The target is CRISPR-associated endoribonuclease Cas2.

Target sequence: MKKQLTYNYAFVFYDVNEKRVQKVFKICKKYLSHFQFSVFRGEITPSKLIELKTELNKIINKNEDFICIIKLMNDNVFGEEILGKRDEVTGEDLII

Starting binder: PPPSPEEREVMGQILRAARRLVRRRGAADSREVRRILRRIENAPDARSAILGLIELMEALRRQQ

Computed backbone of the complex, before any changes:
């Protein structure tokens, strides 16, 4: 597995308390396209993804909320190659 | 066609995320949750794994 892979696509899945869900939705919509329910996806640079994570961290409750970010090279995950690796240590980690 | 090594890696990330979510929610003993996790484990591609994760998230919301 190569450590130097660059990503420009992400999926974001979340399961957050109802009192915060509207805010999380609005934040995610600023950076990604709504896919279904609590799932967003789309092209995003690493710097914009950091901005997204920063905004989310300001409002979530670490004891109750769950957000998962999966980083990909492109959007062909559904029948093509998908790449998310070394930098994806954070891709399988929960946002604190 | 069978998933590429890269797609398999994403499928693994999805499964690991699902297992972490179940542990955080304390739902490991739920029959419905275990069934959905097994479907994610056995998903034939990343699309199916993602749809399974969505189903899991819905199930967890209903239980808590």
């Amino acid at each position: 597995m190569k450590k130097q892979l660059t990503y420009n696509y992400a999926f974001v899945f979340y399961d957050v308390n109802e009192k915060r869900v509207q805010k999380v939705f609005k934040i995610c919509k600023k950076y990604l396209s709504h896919f279904q329910f609590s799932v967003f996806r789309g092209e995003i640079t690493p710097s914009k993804l950091i901005e997204l994570k920063t905004e989310l961290n300001k409002i979530i409750n670490k004891n109750e909320d769950f957000i998962c970010i999966i980083k990909l090279m492109n959007d062909n995950v559904f029948g093509e190659e998908i790449l998310g690796k070394r930098d994806e240590v954070t891709g399988e980690d929960l946002i604190i | 066609p069978p998933p590429s090594p890269e797609e398999r890696e994403v499928m693994g990330q999805i499964l690991r995320a699902a297992r972490r979510l179940v542990r955080r929610r304390g739902a490991a003993d739920s029959r419905e949750v275990r069934r959905i996790l097994r479907r994610i484990e056995n998903a034939p591609d990343a699309r199916s794994a993602i749809l399974g994760l969505i189903e899991l998230m819905e199930a967890l919301r209903r239980q808590q």

Every structure and outcome here is a computed prediction, and none comes from measurement.

## E9G

Q: What happens when E9G removes an acidic side chain from the binder's first helix?

A: Predicted binding is essentially unchanged. The binder repositions, but neither residue keeps steady contact with Cas2, so the glutamate seems dispensable. The starting design remains the current lead.

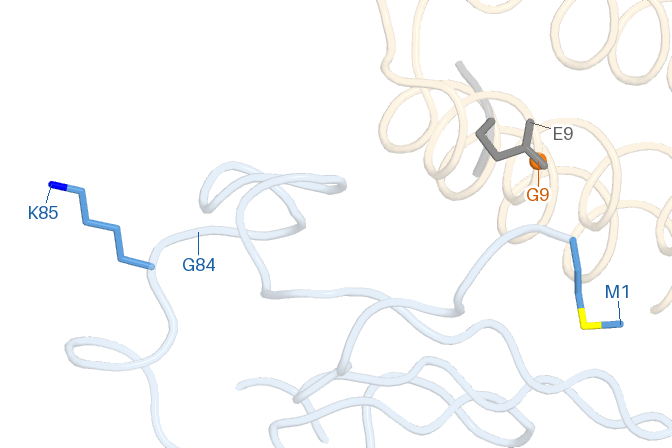
E9G is shown with the old side chain in gray, the new residue in orange and target M1, G84 and K85 in blue. In every panel, a dashed line is a polar contact in that particular model; the text counts only contacts that most of the models share.

## R16E

Q: How does R16E, a charge reversal in helix 1, fare?

A: It is predicted to be harmless, and is not kept. Neither arginine nor glutamate engages the target consistently, which may be why the sign of the charge matters little.

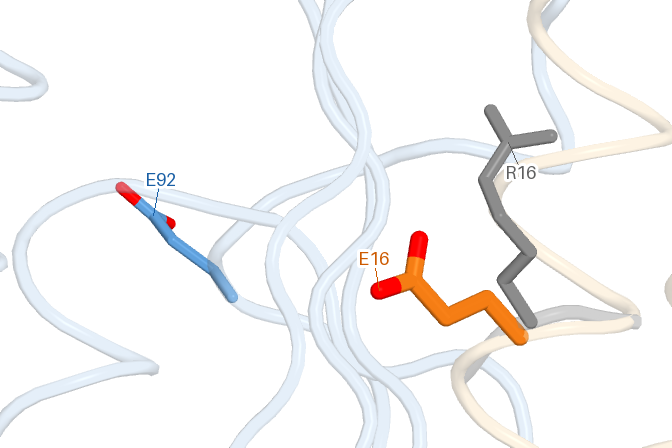
R16E is shown with target E92.

## E6T

Q: What about E6T, a shorter, uncharged residue early in helix 1?

A: The modelled interaction stays about as strong, and the current lead stands. Neither residue holds on to Cas2. As the binder moves, its V10 leaves target L72, and its R24 switches a hydrogen bond from the backbone of target K62 to that of E64.

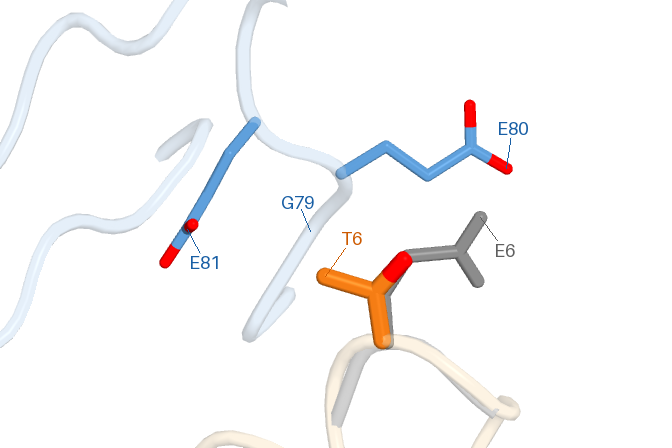
E6T is shown with target G79, E80 and E81, the old binder overlaid on the new pose.

## R61H

Q: In helix 3, R61H exchanges a long, charged side chain for a compact ring. What follows?

A: Predicted binding is improved, and this variant becomes the current lead. Neither residue has a steady partner on Cas2, so direct contacts do not explain the gain. Binder R24 again switches from target K62 to E64, but that brought no benefit with E6T.

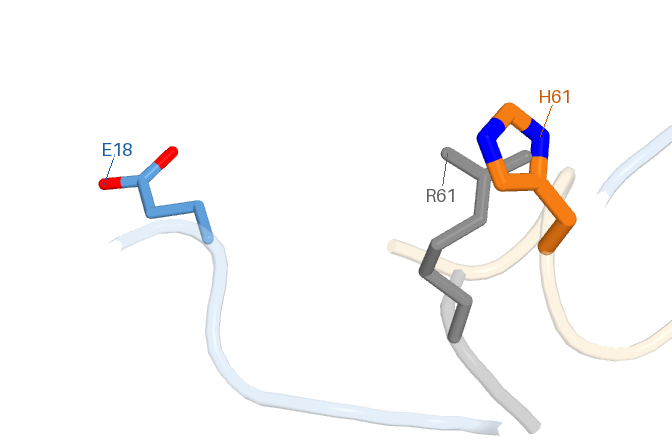
R61H is shown with target E18.

## A17Y/L21N

Q: What does A17Y/L21N do, putting an aromatic ring and a polar amide into helix 1?

A: The pair is predicted to be very harmful, and the variant cannot be placed reliably on Cas2. In the current lead, A17 rests against target C68, and L21 against target D15 and F66. Tyrosine may be too bulky, and asparagine may cover F66 poorly, but their effects cannot be separated.

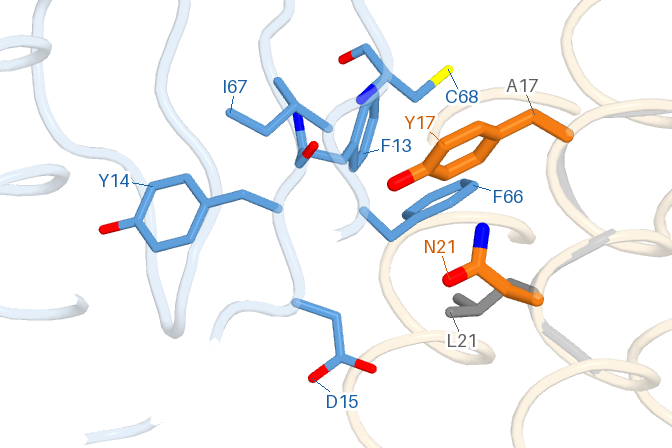
A17Y/L21N is overlaid on the earlier pose, with target residues including D15, F66 and C68.

## R47Y/L53I

Q: How does helix 3 take R47Y/L53I?

A: Predicted binding is about the same, so neither replacement is kept. Tyrosine meets target F78 as arginine did, and isoleucine meets target F13 as leucine did. Each apparently offers its aromatic partner a comparable nonpolar surface.

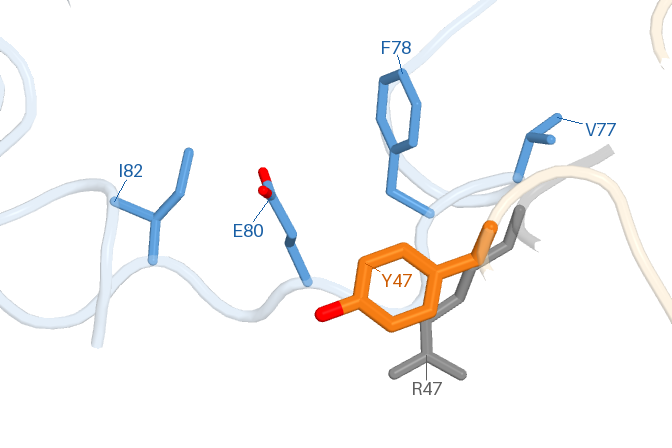
R47Y is shown with target V77, F78, E80 and I82.

## L53M

Q: What if L53M puts an unbranched side chain at that same helix 3 position?

A: The modelled interaction gets much stronger, making this the current lead. Leucine touched only target F13, whereas methionine reaches target F66 as well. Its longer, flexible chain and polarizable sulfur probably suit the space between these aromatic rings.

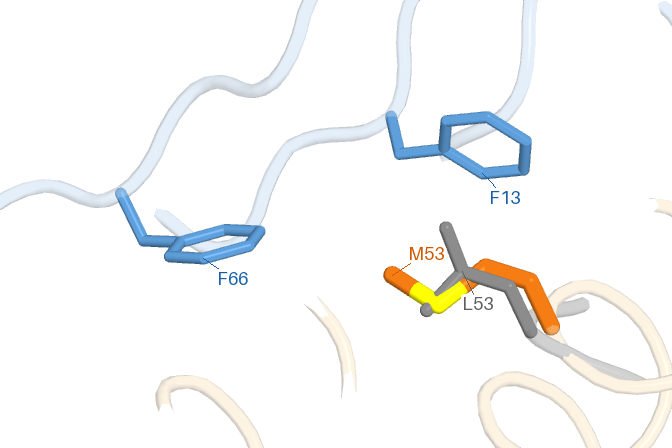
L53M is shown with target F13 and F66.

## S30D/E58A

Q: S30D/E58A adds an acid to a binder loop and removes one from helix 3. With what result?

A: The variant is predicted to bind more tightly, and both replacements join the current lead. Position 30 has no lasting target contact before or after. Alanine retains glutamate's contact with target F37, while binder R47 leaves target V77. A methyl group may suit the F37 ring better than a charge does, though either replacement could be responsible.

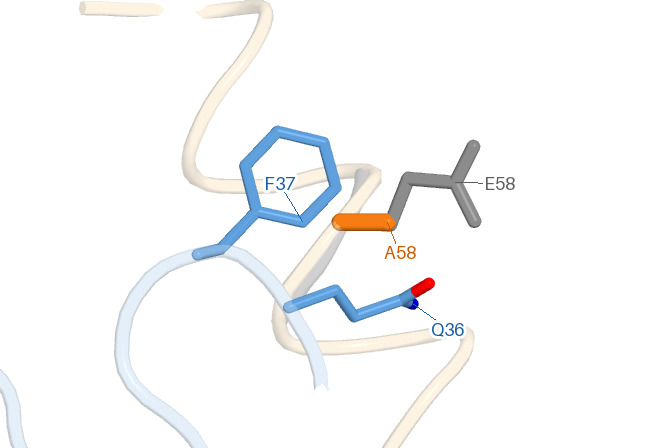
E58A is shown with target Q36 and F37, the old binder overlaid on the new pose.

## V10I/I54A

Q: What comes of V10I/I54A, which enlarges a side chain in helix 1 and trims one in helix 3?

A: Predicted binding is greatly reduced. Valine only grazed target I70 and L72, and isoleucine now settles against L72. Binder I54 lay against target F35, Q36 and F78, of which alanine keeps only F35. Lost hydrophobic packing is a plausible cause, but this pair alone cannot establish it.

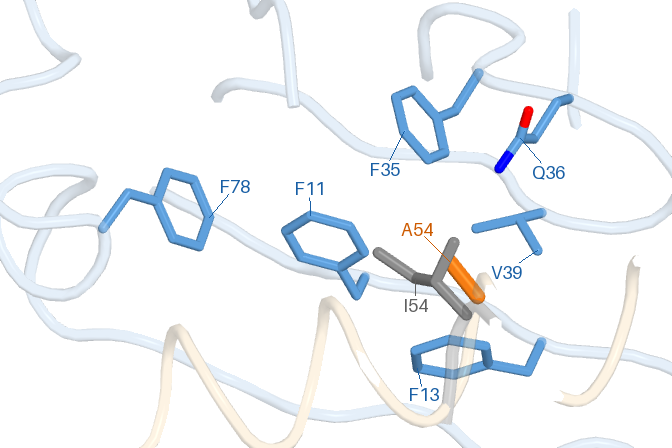
I54A is shown with target residues including F35, Q36 and F78.

## I54A

Q: And what does I54A do by itself?

A: This variant is also predicted to bind far more weakly, so I54A is enough to cause a large loss. Alanine merely brushes target Q36 and V39, and binder M53 loses target F66. Isoleucine's bulk probably both fills this largely aromatic patch and keeps its neighbour in position.

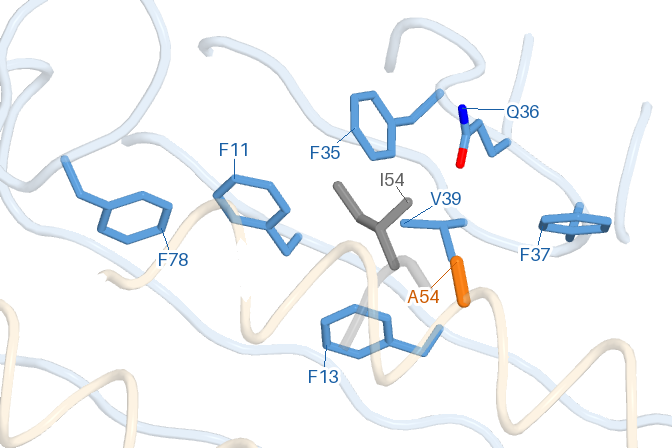
I54A alone is shown with target residues including F35, Q36, V39 and F78.

## A46M/M53L

Q: A46M/M53L moves methionine to an earlier position in helix 3 and restores L53. How does it compare?

A: The modelled interaction gets much weaker. Unlike alanine, M46 reaches target L72 and V77, and binder R47 gains a salt bridge to target E81. However, L53 keeps target F13 without F66, while binder I54 and M57 lose target Q36 and V39, respectively. The new contacts apparently cannot make up for those lost, consistent with the earlier preference for M53.

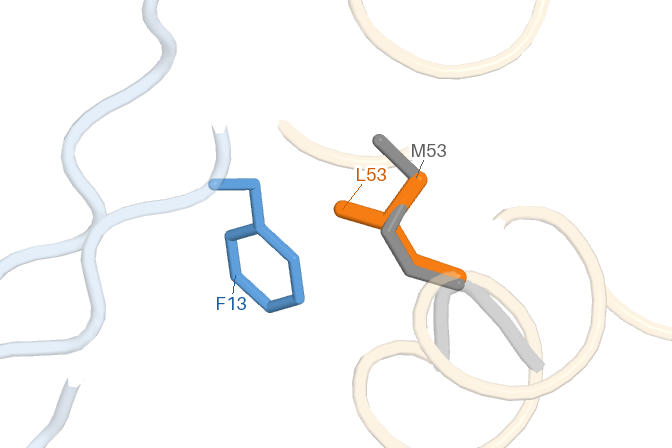
M53L is shown with target F13, the old binder overlaid on the new pose.

## A17V

Q: What is the effect of A17V, which adds two methyl groups in helix 1?

A: It is predicted to be very harmful. Valine keeps alanine's contact with target C68 and adds F66, but binder M53, I54 and M57 lose target F66, Q36 and F13, respectively. The branched side chain may act as a wedge, disturbing how helix 3 sits.

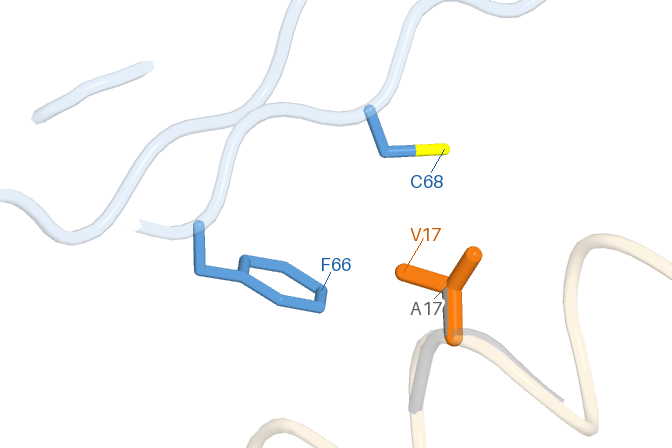
A17V is shown with target F66 and C68, the old binder overlaid on the new pose.

## V10Y/H61I

Q: V10Y/H61I adds a ring to helix 1 and takes one from helix 3. What happens?

A: Predicted binding is sharply reduced. Tyrosine lies against target K71 and L72, where valine skimmed I70 and L72. H61 touches target F37 in the current lead, and isoleucine does too. The binder resettles, with its I54 losing target Q36 and its M57 gaining target S38. That rearrangement may be costly, but neither replacement can be singled out.

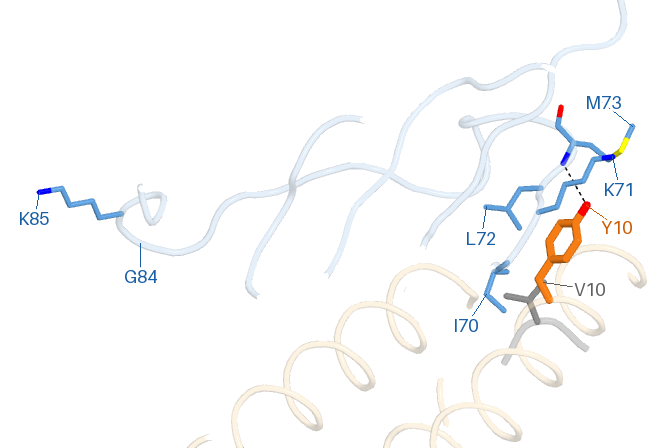
V10Y is shown with target residues including I70, K71 and L72.

## A58L

Q: How does A58L, a larger hydrophobic residue in helix 3, perform?

A: The variant is predicted to bind much more weakly. Leucine contacts target F37 just as alanine does, and binder I50 and M57 even gain target F13 and S38, respectively. The contacts leave the loss unexplained, though the extra bulk may push the binder into a less favorable position.

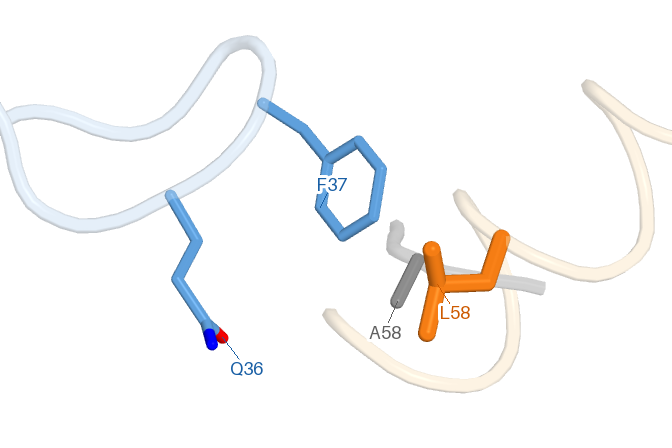
A58L is shown with target Q36 and F37.

## V10I

Q: What does V10I do in helix 1 without an accompanying replacement?

A: It is predicted to be harmless, leaving the current lead in place. A glancing contact with target L72 becomes fuller, and binder R47 gains target V77, with no clear benefit. This supports I54A as the source of the loss in V10I/I54A.

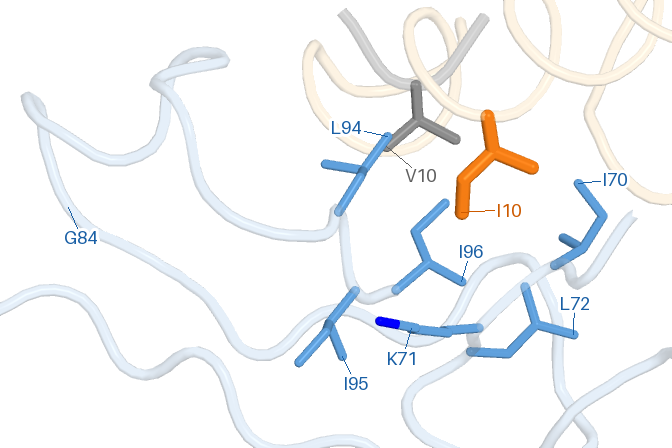
V10I is shown with target residues including I70, K71 and L72.

## A17H

Q: Suppose A17H places a polar ring in helix 1. What is the outcome?

A: The modelled interaction becomes far weaker. Histidine still meets target C68, although the binder sits differently. Together with the valine and tyrosine variants, this suggests that there is little room here for anything larger than alanine.

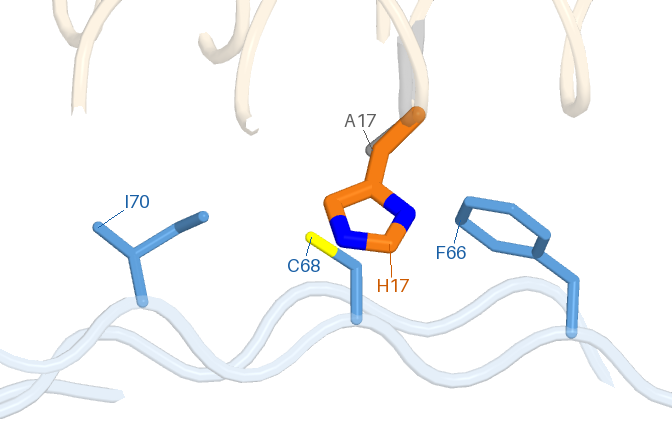
A17H is shown with target F66, C68 and I70, the old binder overlaid on the new pose.

## M53Y

Q: What happens when M53Y makes this helix 3 position aromatic?

A: Predicted binding is greatly reduced. Tyrosine retains target F13 but misses F66. Binder M57 also loses target F13, although binder V10 and I50 gain target I70 and F13, respectively. A rigid ring, like branched leucine and isoleucine, seems unable to follow methionine's path to F66.

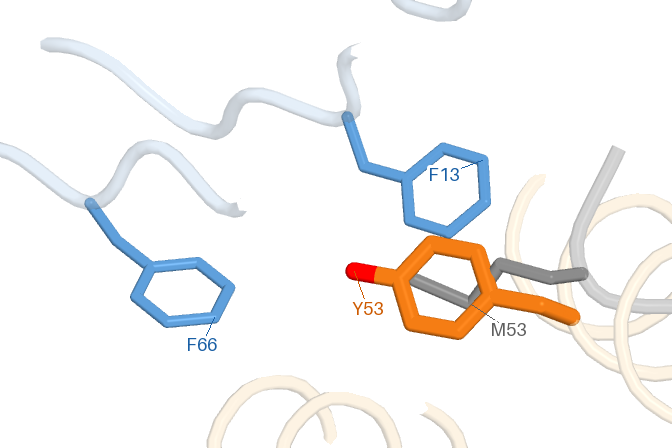
M53Y is shown with target F13 and F66.

## I54L

Q: I54L keeps this helix 3 side chain's size and moves its branch point. How does it fare?

A: It is predicted to be harmful, though less so than I54A. Leucine keeps target F35 but trades Q36 and F78 for F13 and V39. Binder M53 loses target F66, while binder M57 gains target S38. Shape therefore appears to matter here as well as hydrophobic volume.

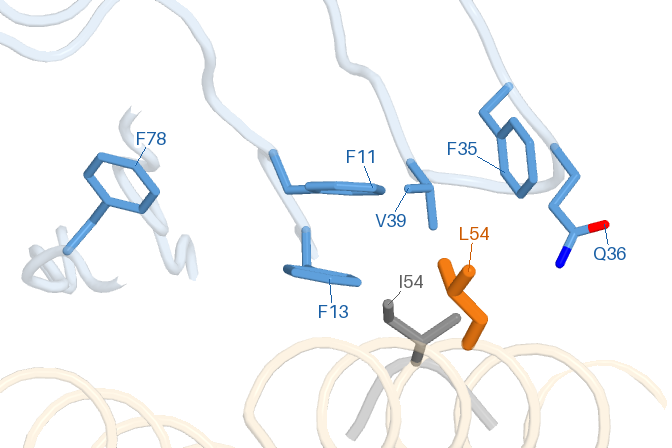
I54L is shown with target F11, F13, F35, Q36, V39 and F78.

## What Cas2 asks of a binder

The best design carries S30D/L53M/E58A/R61H and is predicted to bind far more tightly than the starting one, with a confidently modelled interface.

Final sequence: PPPSPEEREVMGQILRAARRLVRRRGAADDREVRRILRRIENAPDARSAILGMIELMAALHRQQ

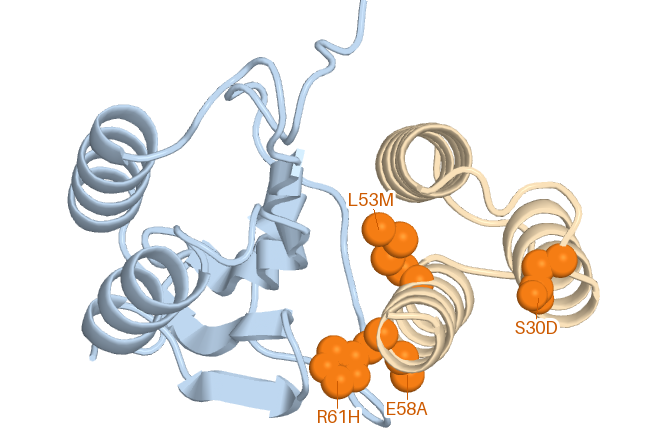
The final complex shows Cas2 in pale blue and the binder in pale orange, with side chains that differ from the start as orange spheres.

The predictions favor two helices laid over the target's largely hydrophobic strands. Helix 3 does best with flexible methionine at 53, spanning target F13 and F66, and isoleucine at 54, against target F35, Q36 and F78. Around them, binder I50 covers target F11, L51 covers F78, and M57 covers F13 and V39. Binder A58 and H61 both meet target F37, although alanine's advantage over glutamate was seen only alongside S30D.

In helix 1, the favored design keeps small A17 against target C68, with hydrophobic I14 and L21 on target I70 and F66. Binder R24 and R25 form salt bridges with target D15, though neither arginine was varied. Binder positions 6, 9 and 16 tolerate the replacements tried.

The predictions argue against enlarging binder A17 or putting leucine at 58, shrinking or reshaping I54, and exchanging M53 for a branched or aromatic residue. They favor preserving this close fit over adding contacts around it.